Q: Which surface of the target does the binder cover? The target is a DAC domain-containing protein from Halobacteria, perhaps one domain of it, and the binder is a 68-residue minibinder.
Target sequence: MPTPASLDIDYQSHERVKKLIDILKFCLEDISLAFESWDEPYVTGPGLYFAIVSGHTVRNHADPMGANRWPVSTSRDVLDDVDSFYEATTEVARERDGAVVISVDGIVQEQMVRFHDYSSDPNQSTESRIQYADWMGSRHMSAADTSARPDAVTTMTLSAETGRVTVFDDGEYSTTPRDELYQAWQ
Starting binder sequence: MSREEFERLFRRFKKFLRRHGLGNEDAEEKILSYFDENPGVSHPEFIIYLLRFIREFLKEKEREEEER

Folding the sequences together gives this model.
């Protein structure tokens, strides 16, 4: 099938988005492995929720998550501010709640959000492609639902309870428990 | 950072580079040299170095593609 004239632009955008996603995933995996107290009782570890979106705003499907904000004064661009991005990520992982919204060009939205439930939206078709699992908490289920939205490219989570890293795409997921991360990094 | 921690991170980073077609002996030698010259580097500082390495390599590849 012949490709449209704009496909080269779309292809290059997909490559940049794939690299953005892999850098974000690398950061989550590093943070999970760097925290050594996952097995201590009553200890909550670092937790993160990234939503990579293609649109300019998520206001129609998300509310502000209280006063939780990404520290945009030190980091706004994942790639251009990579030093500060990693530092901000480690800070947010320990101190803040909500989804961190990142556009496909790598720009982080200051206001962290709580997404509306996509699967229960009466204006959307019921999506049988959203896969839930017994180990998922509410944040995982939010990330799965959100990944199925048309303007969501991918969501990903680092579990504050276990250090599990999960990537969601269109309601499907790929997950790595921390002990498997540790082995994969050997 | 301990030698054991470095070796784990380096193996993971090499796999990451190879998945993206970025792995080569020159890149790996630069990372090894960085650790040898900075044996007291902390975990966060080393991760930042690796992320800078990814960023610089991506900028170089984009430049080469534009020159073609």
């Amino acid at each position: 099938m012949p490709t449209p004239a704009s496909l080269d632009i779309d292809y290059q955008s997909h490559e940049r988005v794939k690299k953005l996603i892999d850098i974000l995933k690398f950061c989550l995996e590093d943070i999970s492995l760097a925290f050594e107290s996952w097995d201590e009782p009553y200890v909550t570890g670092p937790g993160l929720y990234f939503a990579i979106v293609s649109g300019h705003t998520v206001r129609n499907h998300a509310d502000p998550m209280g006063a939780n904000r990404w520290p945009v004064s030190t980091s706004r661009d994942v790639l251009d501010d990579v030093d500060s991005f990693y530092e901000a990520t480690t800070e947010v992982a320990r101190e803040r709640d909500g989804a961190v919204v990142i556009s496909v060009d790598g720009i982080v939205q200051e206001q962290m959000v709580r997404f509306h439930d996509y699967s229960s939206d009466p204006n959307q078709s019921t999506e049988s492609r959203i896969q839930y699992a017994d180990w998922m908490g509410s944040r995982h289920m939010s990330a799965a639902d959100t990944s199925a939205r048309p303007d969501a490219v991918t969501t990903m989570t680092l579990s504050a309870e276990t250090g599990r890293v999960t990537v969601f795409d269109d309601g499907e997921y790929s997950t790595t428990p921390r002990d498997e991360l540790y082995q994969a990094w050997q | 950072m301990s030698r054991e921690e470095f070796e784990r991170l380096f193996r993971r980073f090499k796999k990451f580079l190879r998945r993206h077609g970025l792995g080569n002996e020159d890149a790996e030698e630069k990372i090894l040299s960085y650790f040898d010259e900075n044996p007291g580097v902390s975990h966060p500082e080393f991760i930042i170095y690796l992320l800078r390495f990814i960023r610089e390599f991506l900028k170089e590849k984009e430049r080469e593609e534009e020159e073609r």

A: Mostly two target helices and the loops beside them. One helix runs from E15 to A34, with F26 near its middle and the acids D22, E29 and D30 along it. The other offers V82, D83 and Y86. The loop residues L79, D80 and D81 lie just before that second helix, and Y182, W185 and Q186 sit near the chain's end. It is a greasy, aromatic surface edged with negative charge. The binder meets it with its helices 1 and 3: F13 and F16 lie against target F26, L51 sits among C27, V82 and Y86, and R12 and R52 pair with target E29 and D83. All structures and binding outcomes discussed here are computer predictions; none has been measured.

Q: Start with R12K+L58H, one replacement in helix 1 and one in helix 3. Would this mutant be a stronger or a weaker candidate for binding the target than the template, here the starting design?

A: Neither; it is predicted to be about equivalent, so the template stays as it was. R12 lies against target F26 and W185 and forms a salt bridge with E29. K12 keeps both aromatic contacts but loses the salt bridge. At 58, histidine still rests on target K19, as leucine does. The retained packing may be enough to hold the prediction level.

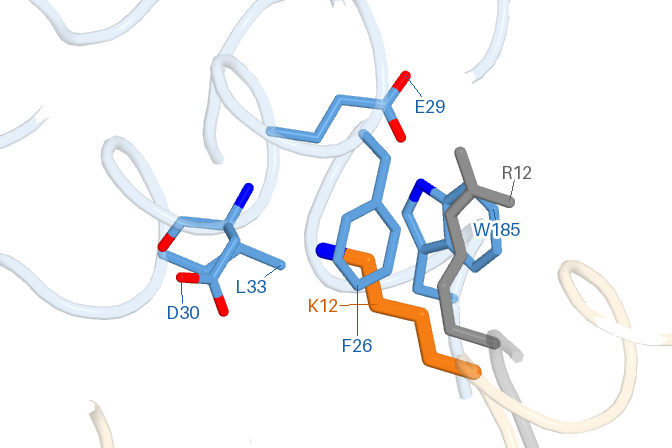
R12K in close-up, with the old side chain in gray, the new one in orange and target residues F26, E29, D30, L33 and W185 in blue. Only one of the repeated predictions is pictured each time, with dashes for its possible hydrogen bonds; only those that persist from model to model count as bonds in the text.

Q: Next, R19K+K59R, which swaps one basic residue for another at each end of the interface. Is it favourable or unfavourable for binding?

A: Favourable: this mutant is predicted to bind better, and both replacements enter the template. R19 has no lasting contact with the target, whereas K19 forms a salt bridge with target D22. K59 only grazes target D80, and R59 forms a salt bridge with it. Two new charge pairs on an acidic surface plausibly explain the gain, though the two shares can't be separated.

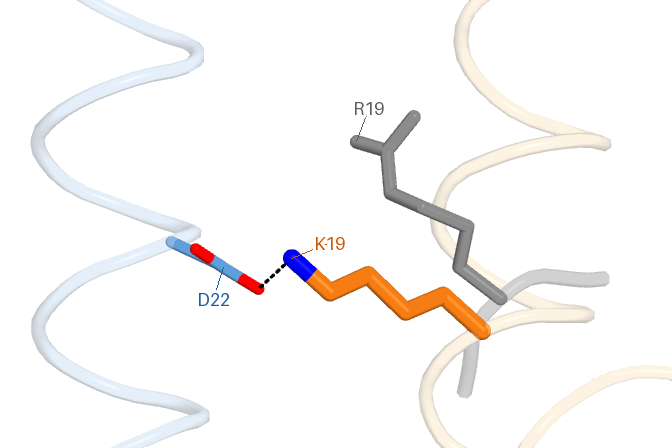
R19K in close-up, with target residue D22.

Q: Now I47T, in helix 3. What is it likely to do to binding?

A: Likely enhance it, and by a large margin in the prediction; T47 joins the template. I47 packs against target D30 and Y86. T47 keeps both contacts and adds an H-bond to D30, so a small polar side chain probably suits a spot beside an acid better than a purely greasy one. Elsewhere, the binder's R12 gains a salt bridge with D30 and an H-bond to the backbone of F26, while R8 and L9 give up their packing on W185.

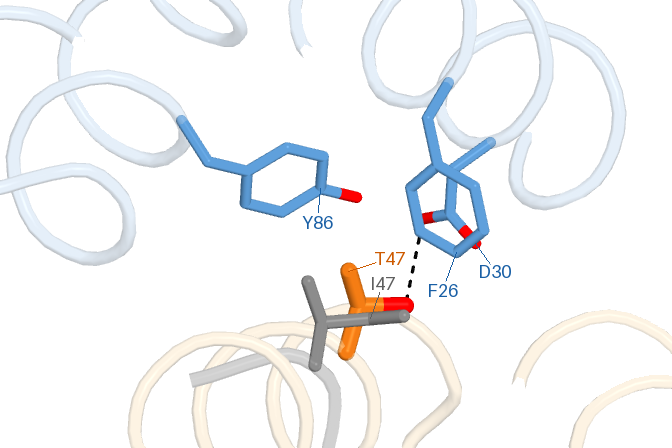
I47T in close-up, with target residues F26, D30 and Y86.

Q: R55Y, further along helix 3. Is its effect on affinity positive, negative or null?

A: Negative, and strongly so in the prediction; the template keeps R55. That arginine lies against target D80 and D83 and forms a salt bridge with D83. Y55 finds other partners, packing on V78, L79, D80 and V82 with an H-bond to the backbone of V78, but it carries no positive charge. Losing the charge pair is the likeliest reason. Contacts made by the binder's L9, K15 and F16 around Y182, W185 and Q186 also disappear.

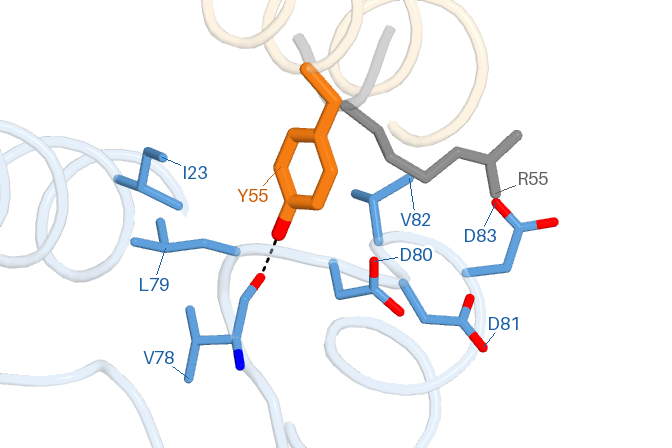
R55Y in close-up, with target residues I23, V78, L79, D80, D81, V82 and D83.

Q: R63E, a charge reversal near the end of helix 3. Claim: this mutant and the template bind the target about equally. True or false?

A: True, about equally, by prediction, and the template is unchanged. Neither R63 nor E63 has a steady contact with the target, so even a reversed charge seems to matter little here. Small shifts at the binder's R12 and R55 come with it, without moving the prediction.

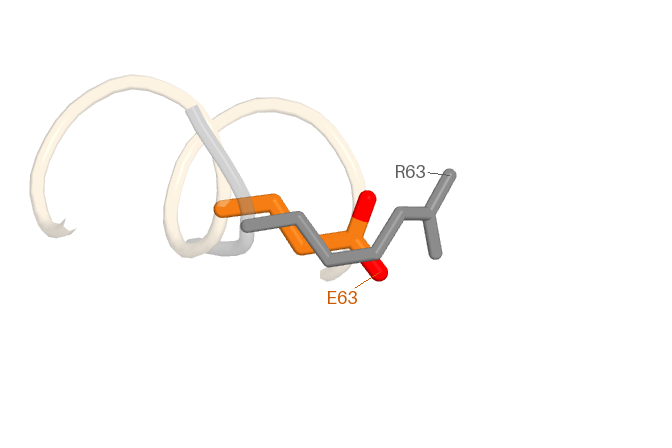
R63E in close-up, with no target residue near enough to be drawn.

Q: R12D+L58V returns to two positions already met. Would this mutant be a stronger or a weaker candidate than the template?

A: Much weaker, it is predicted, and it is not adopted. In the template, R12 packs on target F26 and L33, forms salt bridges with E29 and D30, and makes an H-bond to the backbone of F26; L58 rests on L79. For the mutant, no reliable placement on the target emerges, so there are no new contacts to compare. An acid facing E29 and D30 would be expected to repel them, but V58 changes at the same time and its share is unknown.

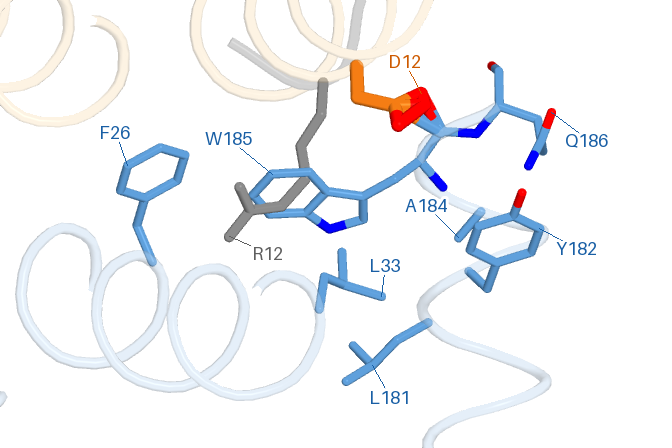
R12D in close-up, with target residues F26, L33, L181, Y182, A184, W185 and Q186.

Q: R55Y+E62D, both in helix 3. Favourable or unfavourable for binding?

A: Unfavourable, with a large predicted loss; the template stands. Y55 touches target L79 and D80 and makes an H-bond to D80, but the salt bridge between R55 and D83 is gone. D62 keeps the salt bridge that E62 has with target R16. Since R55Y alone is also predicted to be far worse, the tyrosine probably accounts for much of the fall, and D62 does not rescue it.

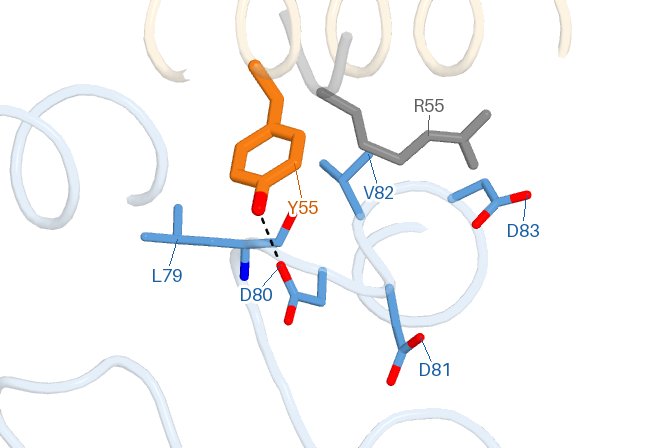
R55Y, here in the mutant that also carries E62D, with target residues L79, D80, D81, V82 and D83.

Q: E5G+R55E, with glycine in helix 1 and an acid in helix 3. What is it likely to do to binding?

A: Likely diminish it: the mutant is predicted to be worse, and the template keeps E5 and R55. E5 has only a fleeting contact with target L33 and Y182, and G5 has none. At 55 the change is sharper: the salt bridge with D83 gives way to an acid close to target D81 and D83. Repulsion between like charges is a reasonable explanation, though glycine's part is not isolated.

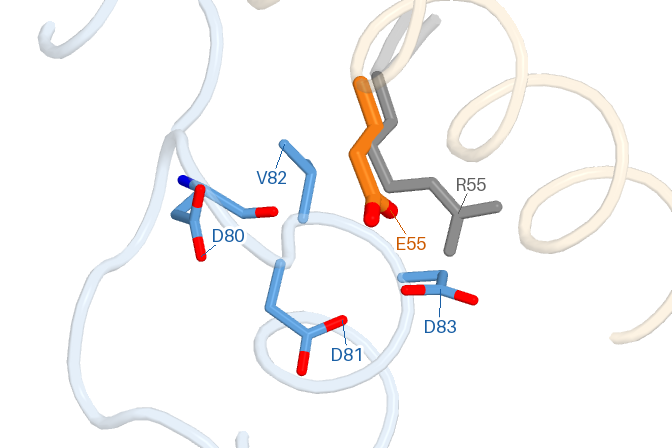
R55E in close-up, with target residues D80, D81, V82 and D83.

Q: R12A+E65L, which removes a charge from each of helices 1 and 3. Is the effect on affinity positive, negative or null?

A: Null, as predicted, so neither replacement is carried forward. A12 gives up R12's salt bridges with target E29 and D30 and its contacts with F26 and L33, keeping only a touch on W185. L65 packs on target Q12, which E65 merely brushes. The binder's L9 also moves from Y182 to F26 and W185. Those new greasy contacts might offset the losses, but the contacts alone don't settle why the prediction holds level.

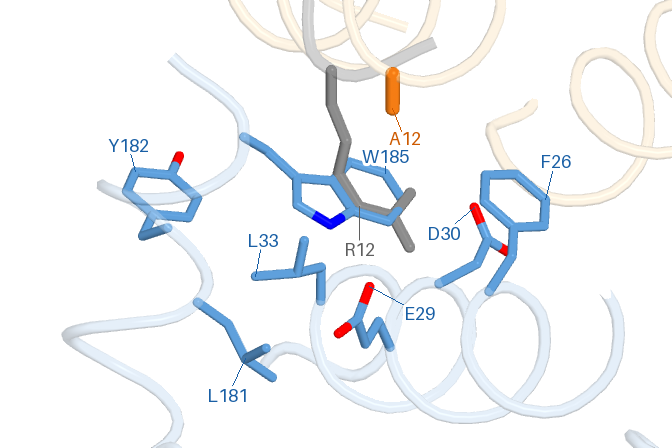
R12A in close-up, with target residues F26, E29, D30, L33, L181, Y182 and W185.

Q: P44L+T47Y, two larger side chains at the start of helix 3. Claim: this mutant and the template bind the target about equally. True or false?

A: False; the mutant is predicted to bind far worse, and the template keeps P44 and T47. P44 packs on target A34, while T47 touches D30 and Y86 and has an H-bond to D30. With both replaced, the predictions give no dependable pose. Added bulk where the helix meets the target is a plausible cause, but the pair doesn't show which residue does the harm.

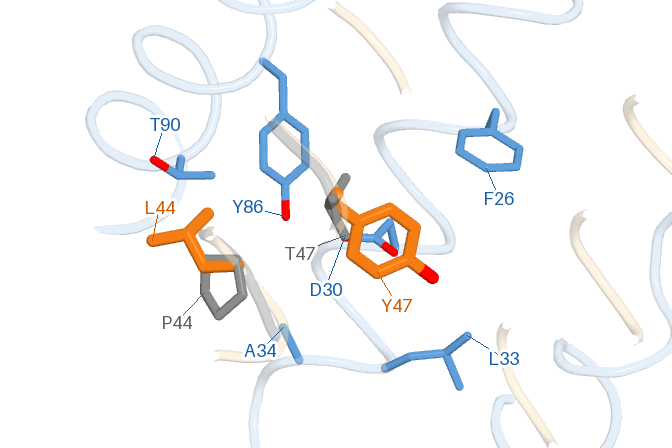
P44L and T47Y laid onto the template's pose, with target residues F26, D30, L33, A34, Y86 and T90.

Q: I54L+E62D, two conservative replacements in helix 3. Would this mutant be a stronger or a weaker candidate than the template?

A: Stronger, it is predicted, and both replacements enter the template. I54 packs on target V82; L54 reaches I23 as well. D62 keeps the salt bridge with target R16, and the shorter acid is no longer listed close to D80, as E62 is. Wider greasy contact and less repulsion could both help, but neither replacement can claim the gain alone.

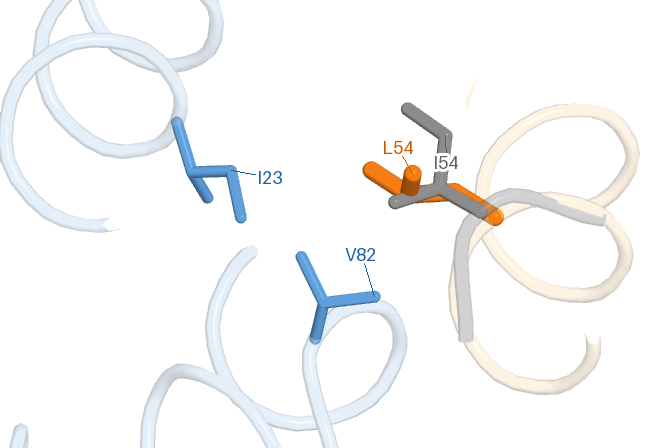
I54L in close-up, with target residues I23 and V82.

Q: F16L, in helix 1. Is it favourable or unfavourable for binding?

A: Neither; it looks neutral in the prediction, and the template keeps F16. The phenylalanine packs on target D22, I23, F26 and W185, while L16 holds only D22 and F26. The binder's L9 gains contacts with F26 and W185, which may compensate for the smaller side chain.

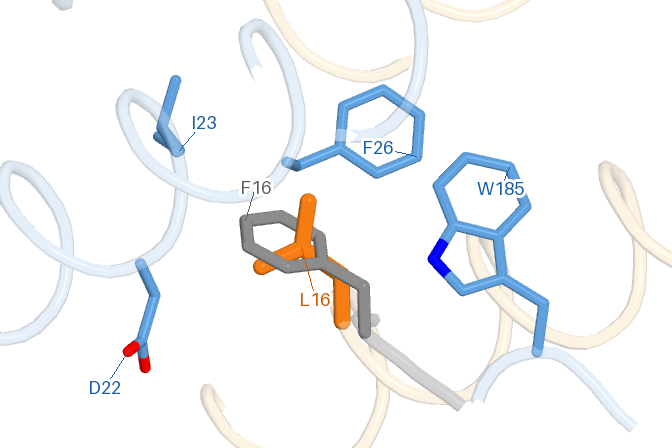
F16L in close-up, with target residues D22, I23, F26 and W185.

Q: K15Y+L51V, one replacement in each contacting helix. What is it likely to do to binding?

A: Likely diminish it; the mutant is predicted to be worse and is set aside. Y15 packs on target W185 and Q186 just as K15 does. V51 keeps D83 and Y86 but loses V82, and the binder's R52 loses its salt bridge with D83. The smaller side chain at 51 is a possible reason, but the lost charge at 15 can't be excluded.

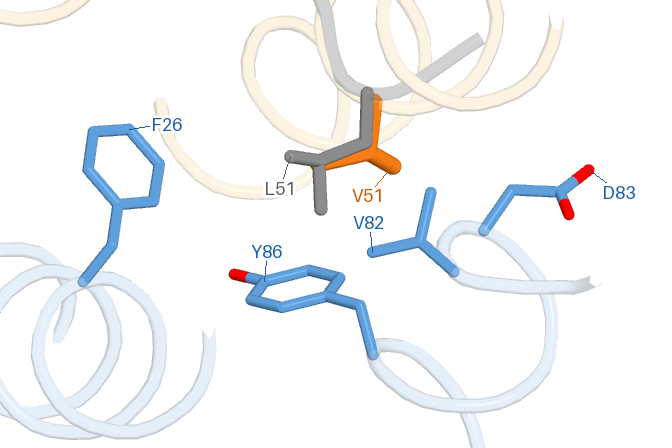
L51V in close-up, with target residues F26, V82, D83 and Y86.

Q: L9I, in helix 1. Is its effect on affinity positive, negative or null?

A: Null, by prediction, and L9 stays in the template. L9 packs on target Y182, and I9 packs on W185 instead. Exchanging one greasy side chain for another of the same size, against one aromatic or the other, probably costs little. The binder's R12 does lose its salt bridge with D30, yet the prediction doesn't drop.

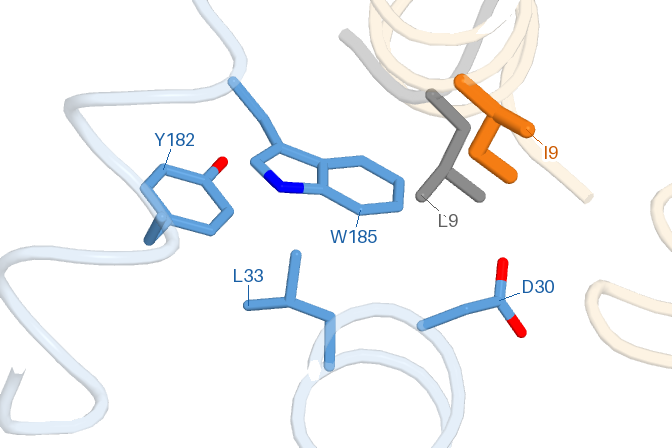
L9I in close-up, with target residues D30, L33, Y182 and W185.

Q: R52A+L58E, both in helix 3. Claim: this mutant and the template bind the target about equally. True or false?

A: False; the mutant is predicted to bind worse, so the template is unchanged. R52 has a salt bridge with target D83, and A52 scarcely reaches it. E58 gains a salt bridge with target K19 but loses L58's contact with L79. The binder's R59 also loses its H-bond and salt bridge to D80. The net loss of charge pairing probably outweighs the one new pair, with the two replacements' shares unresolved.

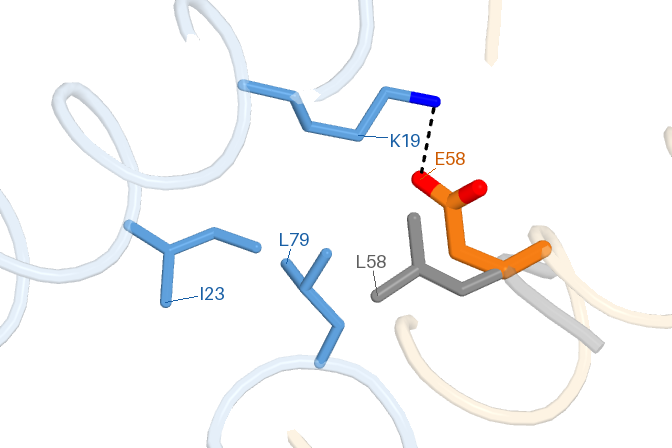
L58E in close-up, with target residues K19, I23 and L79.

Q: L51R+R52H, neighbours in helix 3. Would this mutant be a stronger or a weaker candidate than the template?

A: Much weaker, it is predicted, and the template keeps L51 and R52. L51 packs on target V82, D83 and Y86, and R52 pairs with D83. The mutant yields no trustworthy pose. A charged side chain in a largely greasy contact is a likely problem, though the loss of R52 may contribute too.

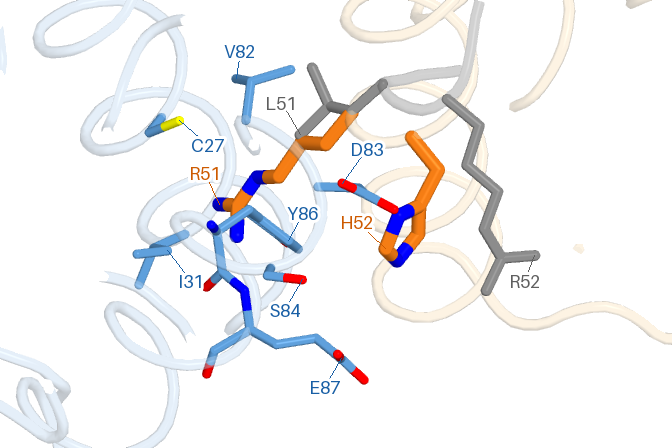
L51R and R52H laid onto the template's pose, with target residues C27, I31, V82, D83, S84, Y86 and E87.

Q: R8M+H20Q, both in helix 1. Favourable or unfavourable for binding?

A: Neither; the mutant is predicted to be level with the template, which stays as it is. M8 packs on target Y182 as R8 does. Q20 keeps H20's H-bond to D22 but loses its packing on K19 and D22. Keeping the main contact at each position fits the neutral result.

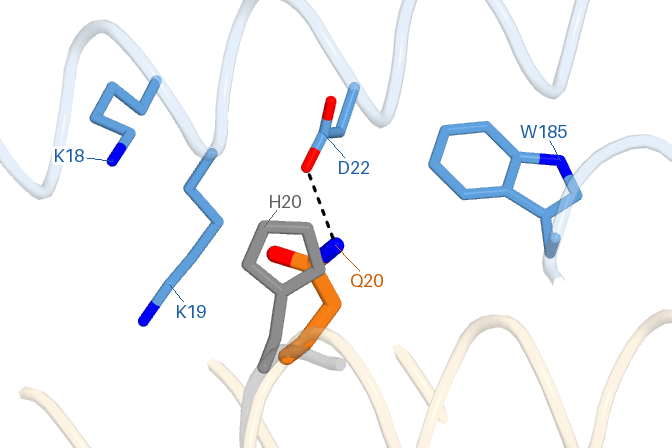
H20Q in close-up, with target residues K18, K19, D22 and W185.

Q: Which design is the overall best, and what does it carry?

A: The template that gained I54L+E62D. Relative to the starting design it holds R19K, I47T, I54L, K59R and E62D, and it is predicted to bind far better.
Final binder sequence: MSREEFERLFRRFKKFLRKHGLGNEDAEEKILSYFDENPGVSHPEFTIYLLRFLREFLREKDREEEER

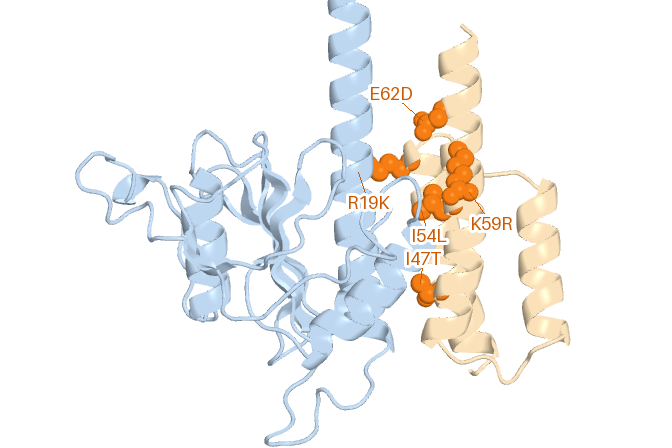
The whole final complex, with the target in pale blue, the binder in pale orange and the side chains that differ from the start as orange spheres.

Q: So what does this target want from a binder?

A: The predictions favor positive charge facing its acids, above all arginine at 55 beside D83: tyrosine there is far worse even alone, and glutamate is worse in a pair. Arginine at 52 looks useful for the same reason, though it was only replaced in company. K19 and R59, facing D22 and D80, came in together with a gain. An acid suits 62, where target R16 waits.

Position 47 favors a small polar residue that can bond to D30; threonine far outdoes isoleucine, and tyrosine fell badly alongside P44L. Leucine appears best at 51, against V82 and Y86, since valine and arginine both came with losses, again in pairs. Leucine at 54 belongs to a pair that helped.

Helix 1 is more forgiving. Position 9 accepts leucine or isoleucine, and 16 accepts phenylalanine or leucine. Position 12 tolerates lysine or alanine in the pairs tried, but aspartate came with a collapse. Position 63 makes no contact and seems free to vary. What to avoid, then, is acid near D81 and D83, probably acid near E29 and D30, and, with less certainty, bulk at 44 and 47 or charge at 51.